An aspartate sits at the end of a strand on our target, the BIG2 domain-containing protein from Bifidobacterium, just where the chain heads into a short helix. An antibody Fv meets that corner with its light chain, while its heavy chain lies along a polar loop near the start of the target sequence.

The target: MTAVAVTAADGNTKPSVVQGATLALKATATHADETTVDVTMQATFSSKDVGVATVDGRTLTAVKAGSARITASYGGATSPDFAVTVTAPSS

The starting Fv: VH: EVQLVQSGAEVKKPGASVKVSCKASGYSFTNYDIHWVRQAPGQGLEWIGGIELDIGRKIYRRKFQGRVTMTADTSTSTVYMELSSLRSEDTAVYYCARTYRDAFAYWGQGTLVTVSS VL: DVQVTQSPSSLSASVGDRVTITCRSSQSLLTLSGTNVLSWYLHKPGKAPQLLIYEASNRFSGVPDRFSGSGSGTDFTLTISSLQPEDFATYYCMQHYGRRRTFGQGTKVEIK

Predicted structure:
């Protein structure tokens, strides 16, 4: 059995990204014996909130302030929603 | 700046328990994992376990399974490691560490736990 | 569990020397994404360990460029290109294939 999870590449589970900036994504598959595999290159990443953040390959682009839900699919499993906060630029 | 500040040194008798705290600051507490590593006198570094703070999941080195418990208090940004049924070989300096790309990038100052009769 | 073994256990060198330390893993640490899940640490008595190298070859922030990491799969090397007096320490590799970590036994670097 495989579970999949998404984080930022540095391991941040709740990143904030300034509008216009990008974020590298990471996907990790976990097997029943608690072993994990970095599957970033094999997973398919998707944004449920493309008006806030888009995903191309493994890179998120912050579009508009708000919260975006990102998922990854690998080996027939889909991750829980990974929340990314997009912040407005400083005035 | 990321800081991890640990509780002070402890002296314990065999059979007792010890609970070491690690207070984090300088970042959003639940965004990164915290792990515990120890070094006994004359020995190398030994990983004890870790806690994934976003979901509360714990992973322990197998030799500590059943004797170690890791918990967190998000209101105080503090992780705890409790080691029970202490033996003389548990005498060590205990460190907490925060991850960066799964490596241990930020470390607490260490807590000496001495187990003696 | 994945084991990592360092060599040598200790070494003596002079200031300015090139120093190499090896770490060998019982299984490949190369992930499907092309990342080697190995890191290197420096540890001095009375101080917390310091991260030097993550993902086999990347220097962590603030680490001098005389430190470099190389290798892939099962064989990894930490190189100090010109040893300085402050580099007198014990060095550890650590694997993180999966959630569980394993440190090498350590390599003590002593200045001649």
């Amino acid at each position: 059995m495989t579970a999949v999870a998404v984080t930022a590449a540095d391991g941040n589970t709740k990143p904030s990204v300034v509008q216009g900036a990008t974020l590298a994504l990471k996907a990790t598959a976990t097997h029943a014996d608690e072993t994990t595999v970095d599957v970033t290159m094999q997973a398919t990443f998707s944004s449920k909130d493309v008006g806030v953040a888009t995903v191309d390959g493994r890179t998120l682009t912050a579009v508009k302030a708000g919260s975006a839900r990102i998922t990854a699919s690998y080996g027939g499993a889909t991750s829980p929603d990974f929340a990314v906060t997009v912040t407005a630029p400083s005035s | 700046e990321v800081q991890l500040v640990q509780s002070g040194a402890e002296v314990k008798k065999p059979g007792a328990s010890v609970k070491v705290s690690c207070k984090a600051s300088g970042y959003s507490f639940t965004n990164y994992d915290i792990h515990w590593v120890r070094q006994a006198p004359g020995q190398g570094l030994e990983w004890i376990g870790g806690i994934e703070l976003d979901i509360g999941r714990k992973i322990y080195r197998r030799k500590f399974q059943g004797r170690v418990t890791m918990t967190a208090d998000t209101s105080t940004s503090t992780v705890y490691m409790e080691l029970s049924s202490l033996r003389s070989e548990d005498t060590a300096v205990y460190y907490c560490a925060r991850t960066y790309r799964d490596a241990f990038a930020y470390w607490g100052q260490g807590t000496l736990v001495t187990v003696s009769s | 569990d994945v084991q990592v073994t360092q060599s040598p256990s200790s070494l003596s060198a002079s200031v300015g020397d090139r120093v190499t330390i090896t770490c060998r893993s019982s299984q490949s640490l190369l992930t499907l994404s092309g990342t080697n899940v190995l890191s290197w640490y420096l540890h001095k008595p009375g101080k917390a360990p310091q991260l030097l190298i993550y993902e086999a070859s990347n220097r962590f922030s603030g680490v001098p460029d005389r430190f470099s990491g190389s290798g892939s799969g099962t064989d990894f090397t930490l190189t100090i290109s010109s040893l300085q007096p402050e580099d007198f320490a014990t060095y550890y590799c650590m694997q993180h294939y999966g959630r569980r970590r394993t440190f090498g036994q350590g390599t003590k670097v002593e200045i001649k």

Nothing here is measured in a lab: the structures are predictions, and each effect is called from a computed assessment of the interface. Residues are numbered sequentially along each chain, with no antibody scheme, which makes that aspartate target D38. In each trial, a script makes one swap in the template, meaning the best design so far.

Trial 1 is light R99M. This CDR-L3 arginine hydrogen-bonds to target T30 and rests against target T36. The predicted effect on the antibody's hold: far looser. No reliable pose emerges, so there are no new contacts to read. Methionine keeps much of the length but has no charge or hydrogen-bond donor, suggesting that the tip of the side chain matters.

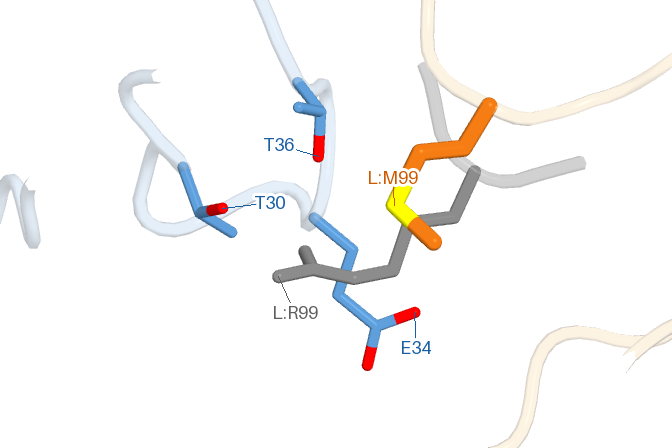
Light R99M near target T30, E34 and T36, with the old side chain gray, the new one orange and target residues blue. Here and below, any dashes link polar atoms that lie close in one sampled model; the discussion ignores those that don't recur across predictions.

Trial 2, heavy Y32K, replaces a CDR-H1 tyrosine that lies across target D10, G11 and N12 and hydrogen-bonds to D10 and N12. In this antibody, the swap sharply reduces modelled binding and leaves the docking uncertain. Lysine might seem a natural partner for an aspartate, but its flexible chain probably cannot cover the loop as a flat ring does.

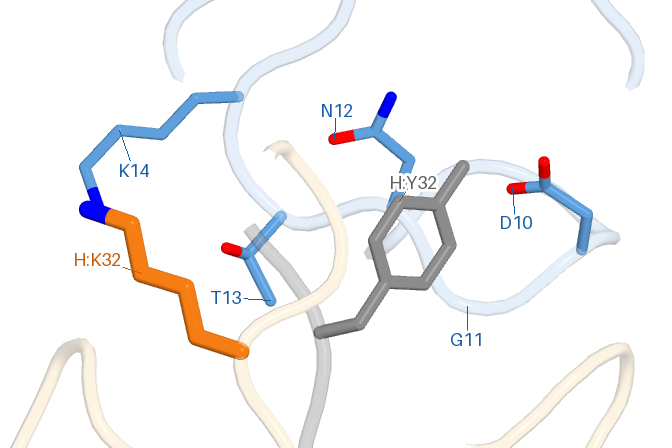
Heavy Y32K, overlaid on the template's pose, beside target D10 through K14.

Trial 3 is light R100Y, at a CDR-L3 arginine that forms a salt bridge with target E34. The mutant should bind much less avidly than the template. The model cannot place it with confidence, and the likeliest cause is the lost charge pair, which a neutral tyrosine cannot supply.

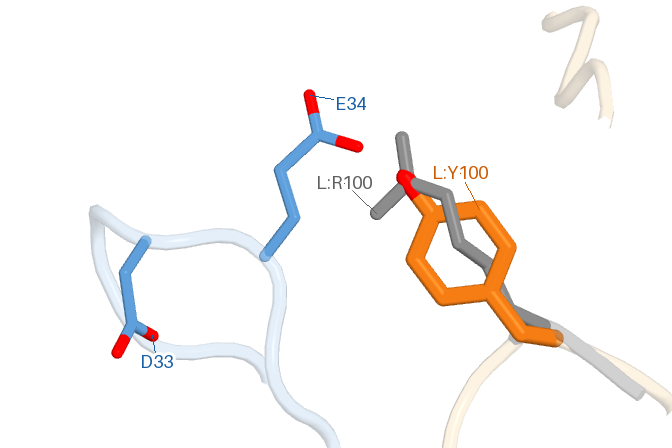
Light R100Y with target D33 and E34.

Trial 4, light R99K, returns to the arginine touching target T30 and T36. In the prediction, it seems about binding-neutral, and the template keeps its arginine. Lysine still leans on T36 but drops the hydrogen bond to T30. Set beside methionine, this suggests that a positive charge counts for more than that particular bond, perhaps because target E34 is close.

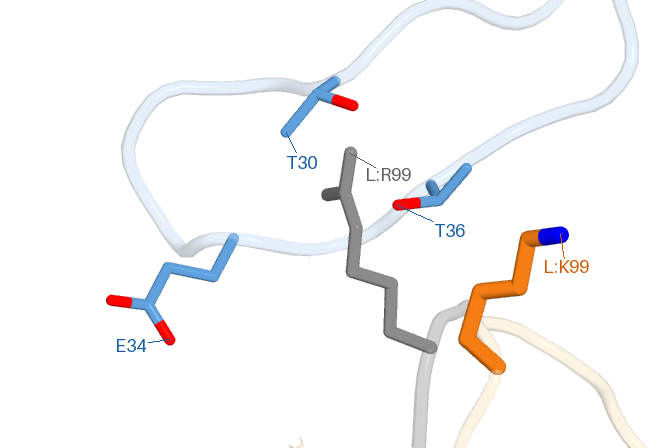
Light R99K with target T30, E34 and T36.

Trial 5 is light S33R, in CDR-L1. The serine hydrogen-bonds to the backbone of target D38, T40 and M41 and to the D38 side chain, while nestling against D38 and M41. Computed for this swap: far weaker binding, with no dependable pose. A small hydroxyl can get very close to a backbone, and arginine is probably too bulky to take over that job.

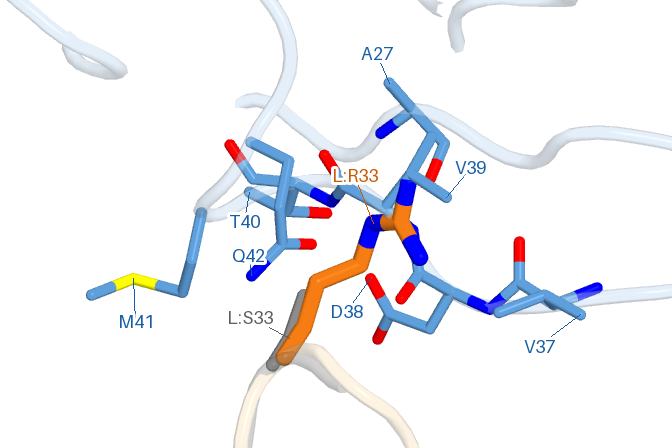
Light S33R, overlaid on the template's pose, near target A27 and V37 through Q42.

Trial 6, light T35R, changes a CDR-L1 threonine that only grazes target D38. Our model suggests that it severely hinders recognition, and no clear arrangement results. So faint a contact does not explain the loss, though crowding or repulsion from target K26 could contribute.

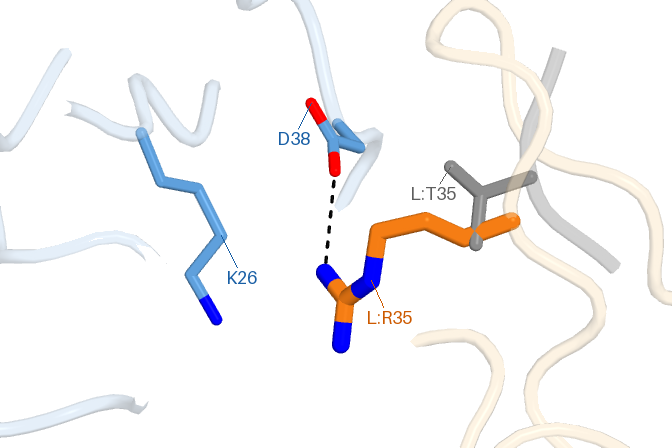
Light T35R with target K26 and D38.

Trial 7 is light Y97L, at a CDR-L3 tyrosine that just brushes target T36 and V37. The predicted hold on the target: tighter, so light L97 joins the template. The leucine makes no consistent target contact, leaving the gain without a direct explanation. One possibility is that a smaller side chain lets the surrounding loop settle better.

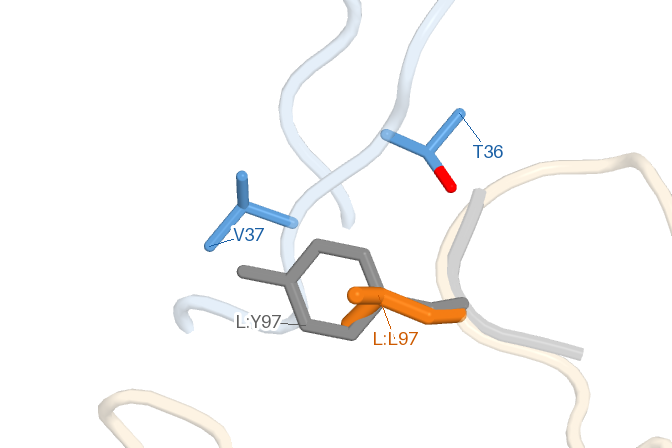
Light Y97L with target T36 and V37.

Trial 8 moves next door with light G98P, where the glycine has only a glancing contact with target T36. In this Fv, the swap greatly reduces predicted binding, and the complex is left poorly defined. Glycine allows backbone angles that proline forbids, so the swap may bend CDR-L3 and displace light R99 and R100.

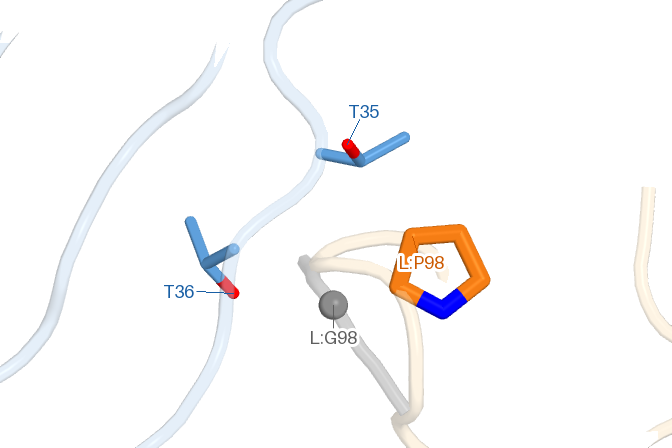
Light G98P with target T35 and T36.

Trial 9 is heavy N31L. This CDR-H1 asparagine sits against target N12 and hydrogen-bonds to it, while its backbone bonds to target T13. The mutant should bind far less avidly than the template. Its placement is too uncertain to inspect, but leucine is about the size of asparagine, which points to the missing polar amide as the problem.

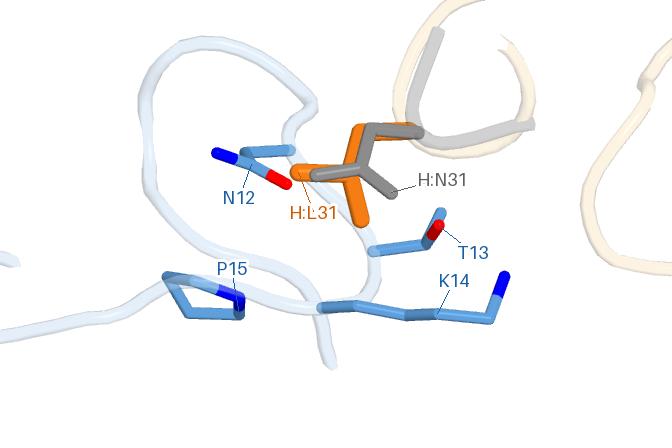
Heavy N31L, overlaid on the template's pose, beside target N12, T13, K14 and P15.

Trial 10, heavy D54L, alters a CDR-H2 aspartate resting on target T13. By the model's reading, it seems to hurt binding badly. No convincing pose comes back. A greasy side chain is plausibly a poor neighbor for the hydroxyl of T13 and the charge of target K14.

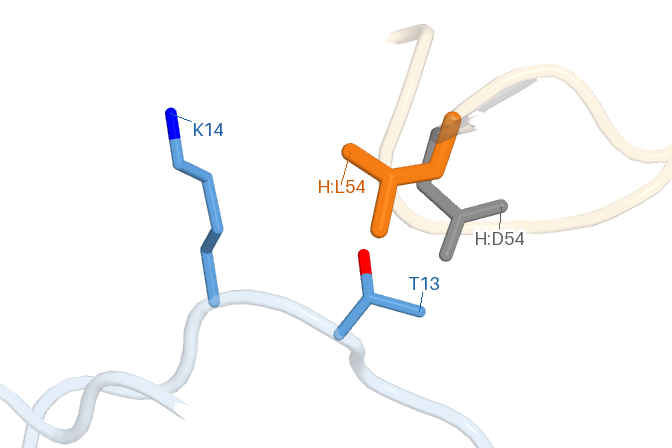
Heavy D54L with target T13 and K14.

Trial 11 tries heavy D54Q at the same aspartate against target T13. The computed result is much weaker binding, again without a trustworthy structure. Glutamine is polar, but longer and neutral, so polarity alone appears insufficient. The position may need a short reach, a negative charge or both.

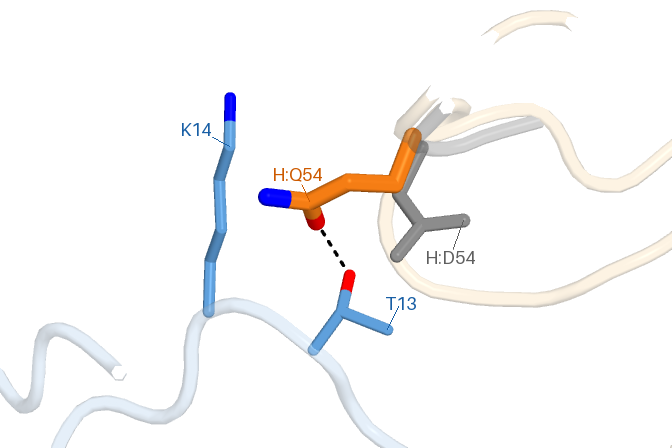
Heavy D54Q with target T13 and K14.

Trial 12 is heavy Y32R, at the tyrosine spanning target D10, G11 and N12. Our model suggests that it strongly hinders recognition, and it settles on no firm pose. Arginine offers a flat end group and hydrogen-bond donors, yet fares like lysine. A positive charge near D10 seems no substitute for the ring and its hydroxyl.

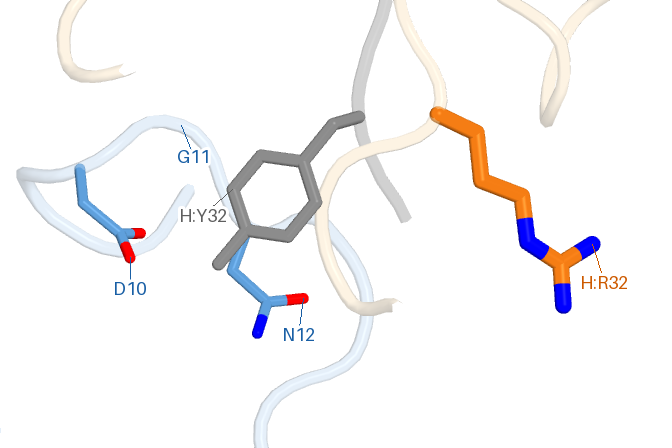
Heavy Y32R, overlaid on the template's pose, beside target D10, G11 and N12.

Trial 13, light S33H, revisits the serine bonded to target D38, T40 and M41. The expected effect on the grip: much looser. The new contacts cannot be read with any assurance. Histidine can form hydrogen bonds, but its ring probably cannot tuck in close enough to reproduce those of serine.

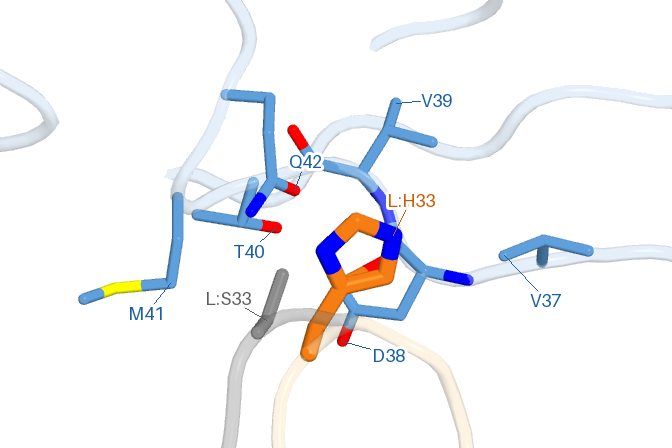
Light S33H with target V37 through Q42.

Trial 14 is heavy R101Y. This CDR-H3 arginine lies against target A9 and D10 and shares a backbone-to-backbone hydrogen bond with D10. Here the swap boosts predicted binding, and heavy Y101 is carried forward alongside light L97. Tyrosine keeps the same contacts, while light R99 stops leaning on target T30. The contacts alone do not account for the gain, though a stiffer ring may cover the same patch with less loss of freedom.

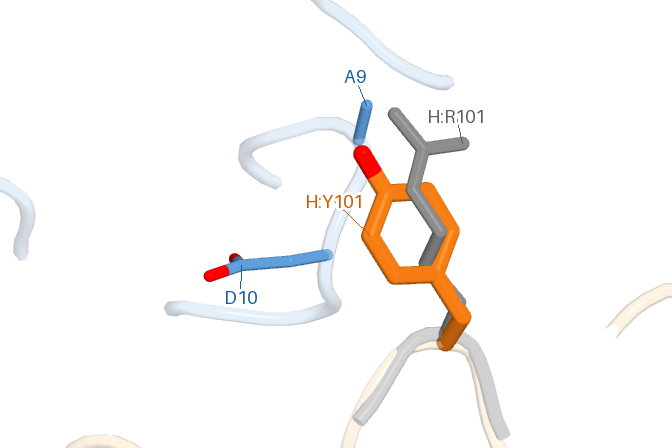
Heavy R101Y with target A9 and D10.

Trial 15 is heavy D54T. In the current template, the aspartate both touches target T13 and forms a salt bridge with target K14. The mutant should bind less avidly than the template. Threonine stays against T13 and adds a hydrogen bond to it, but loses the salt bridge. Leucine, glutamine and threonine all lack the negative charge, making that the simplest shared explanation.

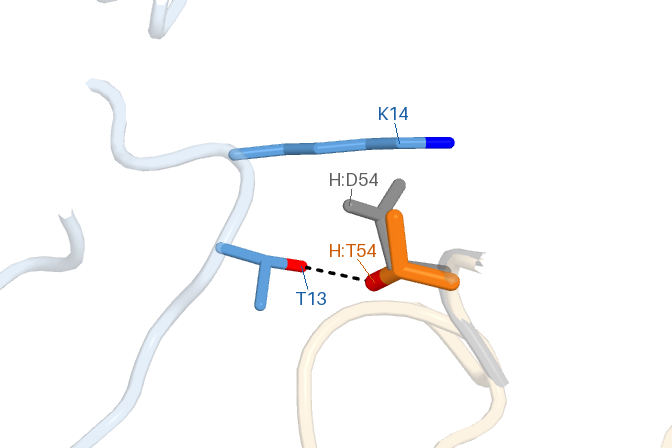
Heavy D54T with target T13 and K14.

Trial 16 applies light S33R to the updated template, where the serine still bonds to target D38, T40 and M41. The calculation gives weaker binding, a less drastic drop than in trial 5. This time the pose is readable: arginine lies against all three residues and forms a salt bridge with D38, but the bonds to the target backbone vanish. Neighboring light L32 loses its contact with target V37 and its backbone bond to target Q42, and now simply rests against Q42. A new charge pair apparently cannot repay the loss of that close network.

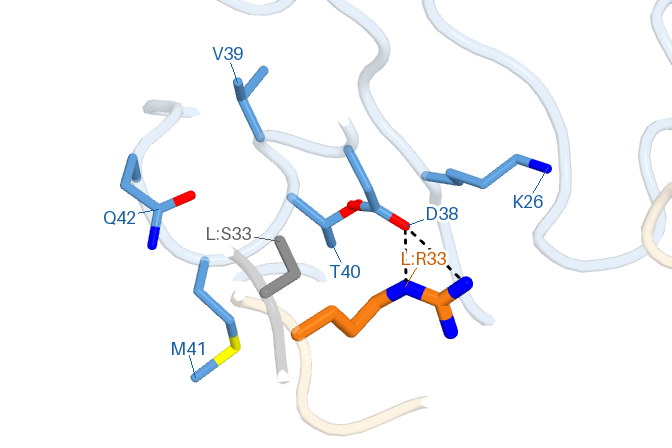
Light S33R with target K26 and D38 through Q42.

Trial 17, heavy R57F, changes a CDR-H2 arginine that has no persistent contact with the target. Our model suggests that recognition is essentially unaffected, so the template stands. Phenylalanine does reach target E34, but a nonpolar ring against a charged side chain probably earns little.

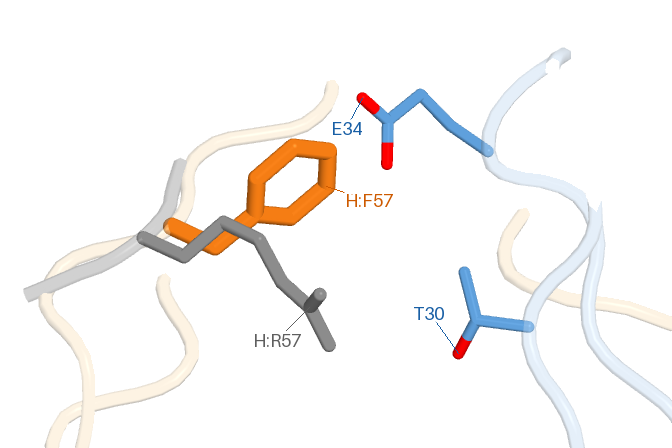
Heavy R57F with target T30 and E34.

Trial 18 is heavy Y100F, at a CDR-H3 tyrosine pressed against target D10. The predicted hold: neither appreciably tighter nor looser, and the tyrosine stays. Phenylalanine preserves the contact, suggesting that the ring does the work and the hydroxyl is dispensable.

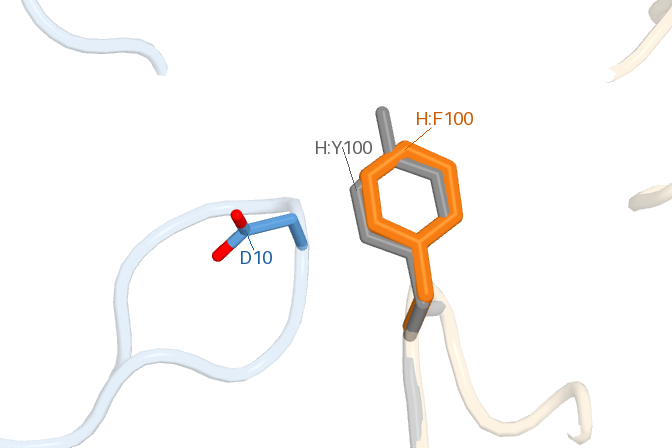
Heavy Y100F with target D10.

The best design overall is light Y97L + heavy R101Y. It is predicted to bind far better than the starting Fv, with moderate confidence in the modelled interface.

Its sequence: VH: EVQLVQSGAEVKKPGASVKVSCKASGYSFTNYDIHWVRQAPGQGLEWIGGIELDIGRKIYRRKFQGRVTMTADTSTSTVYMELSSLRSEDTAVYYCARTYYDAFAYWGQGTLVTVSS VL: DVQVTQSPSSLSASVGDRVTITCRSSQSLLTLSGTNVLSWYLHKPGKAPQLLIYEASNRFSGVPDRFSGSGSGTDFTLTISSLQPEDFATYYCMQHLGRRRTFGQGTKVEIK

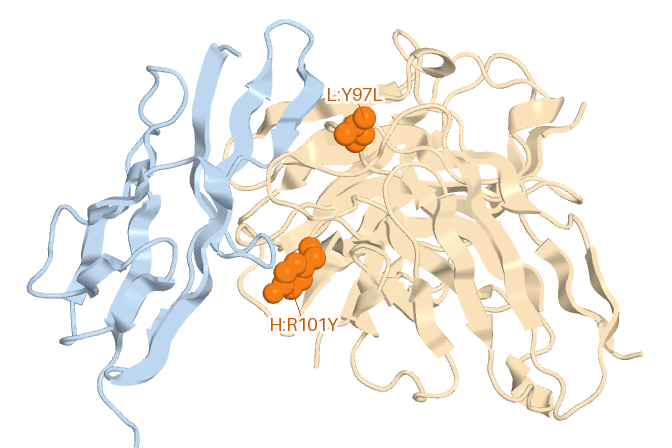
The whole final complex, with the target pale blue, the antibody pale orange, and light L97 and heavy Y101 as orange spheres.

So what does this target want from a binder? Along the target loop from A9 to K14, the predictions favor aromatic rings combined with short polar side chains. That means tyrosine at heavy 32 across target D10 to N12, asparagine at heavy 31 beside target N12, and aspartate at heavy 54 paired with target K14. Heavy 101 does better with tyrosine than arginine, while heavy 100 accepts tyrosine or phenylalanine. Heavy T30 also bonds to this loop, and heavy D102 pairs with target K26, though neither is tested here.

Along target E34 to Q42, the predictions favor a small serine at light 33 to reach the backbone around target D38, arginine or lysine at light 99, and arginine at light 100, although its starting salt bridge is not seen in the final model. Leucine is preferred to tyrosine at light 97, next to a glycine at light 98 whose backbone ends up bonded to target T36.

The swaps to avoid, by these predictions, put bulk at light 33, arginine at light 35, proline at light 98 or a positive charge at heavy 32, or strip the amide from heavy 31 or the charge from heavy 54, light 99 or light 100. Despite the aspartates at this site, every positive charge newly placed near target D10 or D38 lowers modelled binding, so close fit and well-placed hydrogen bonds look like the better guide.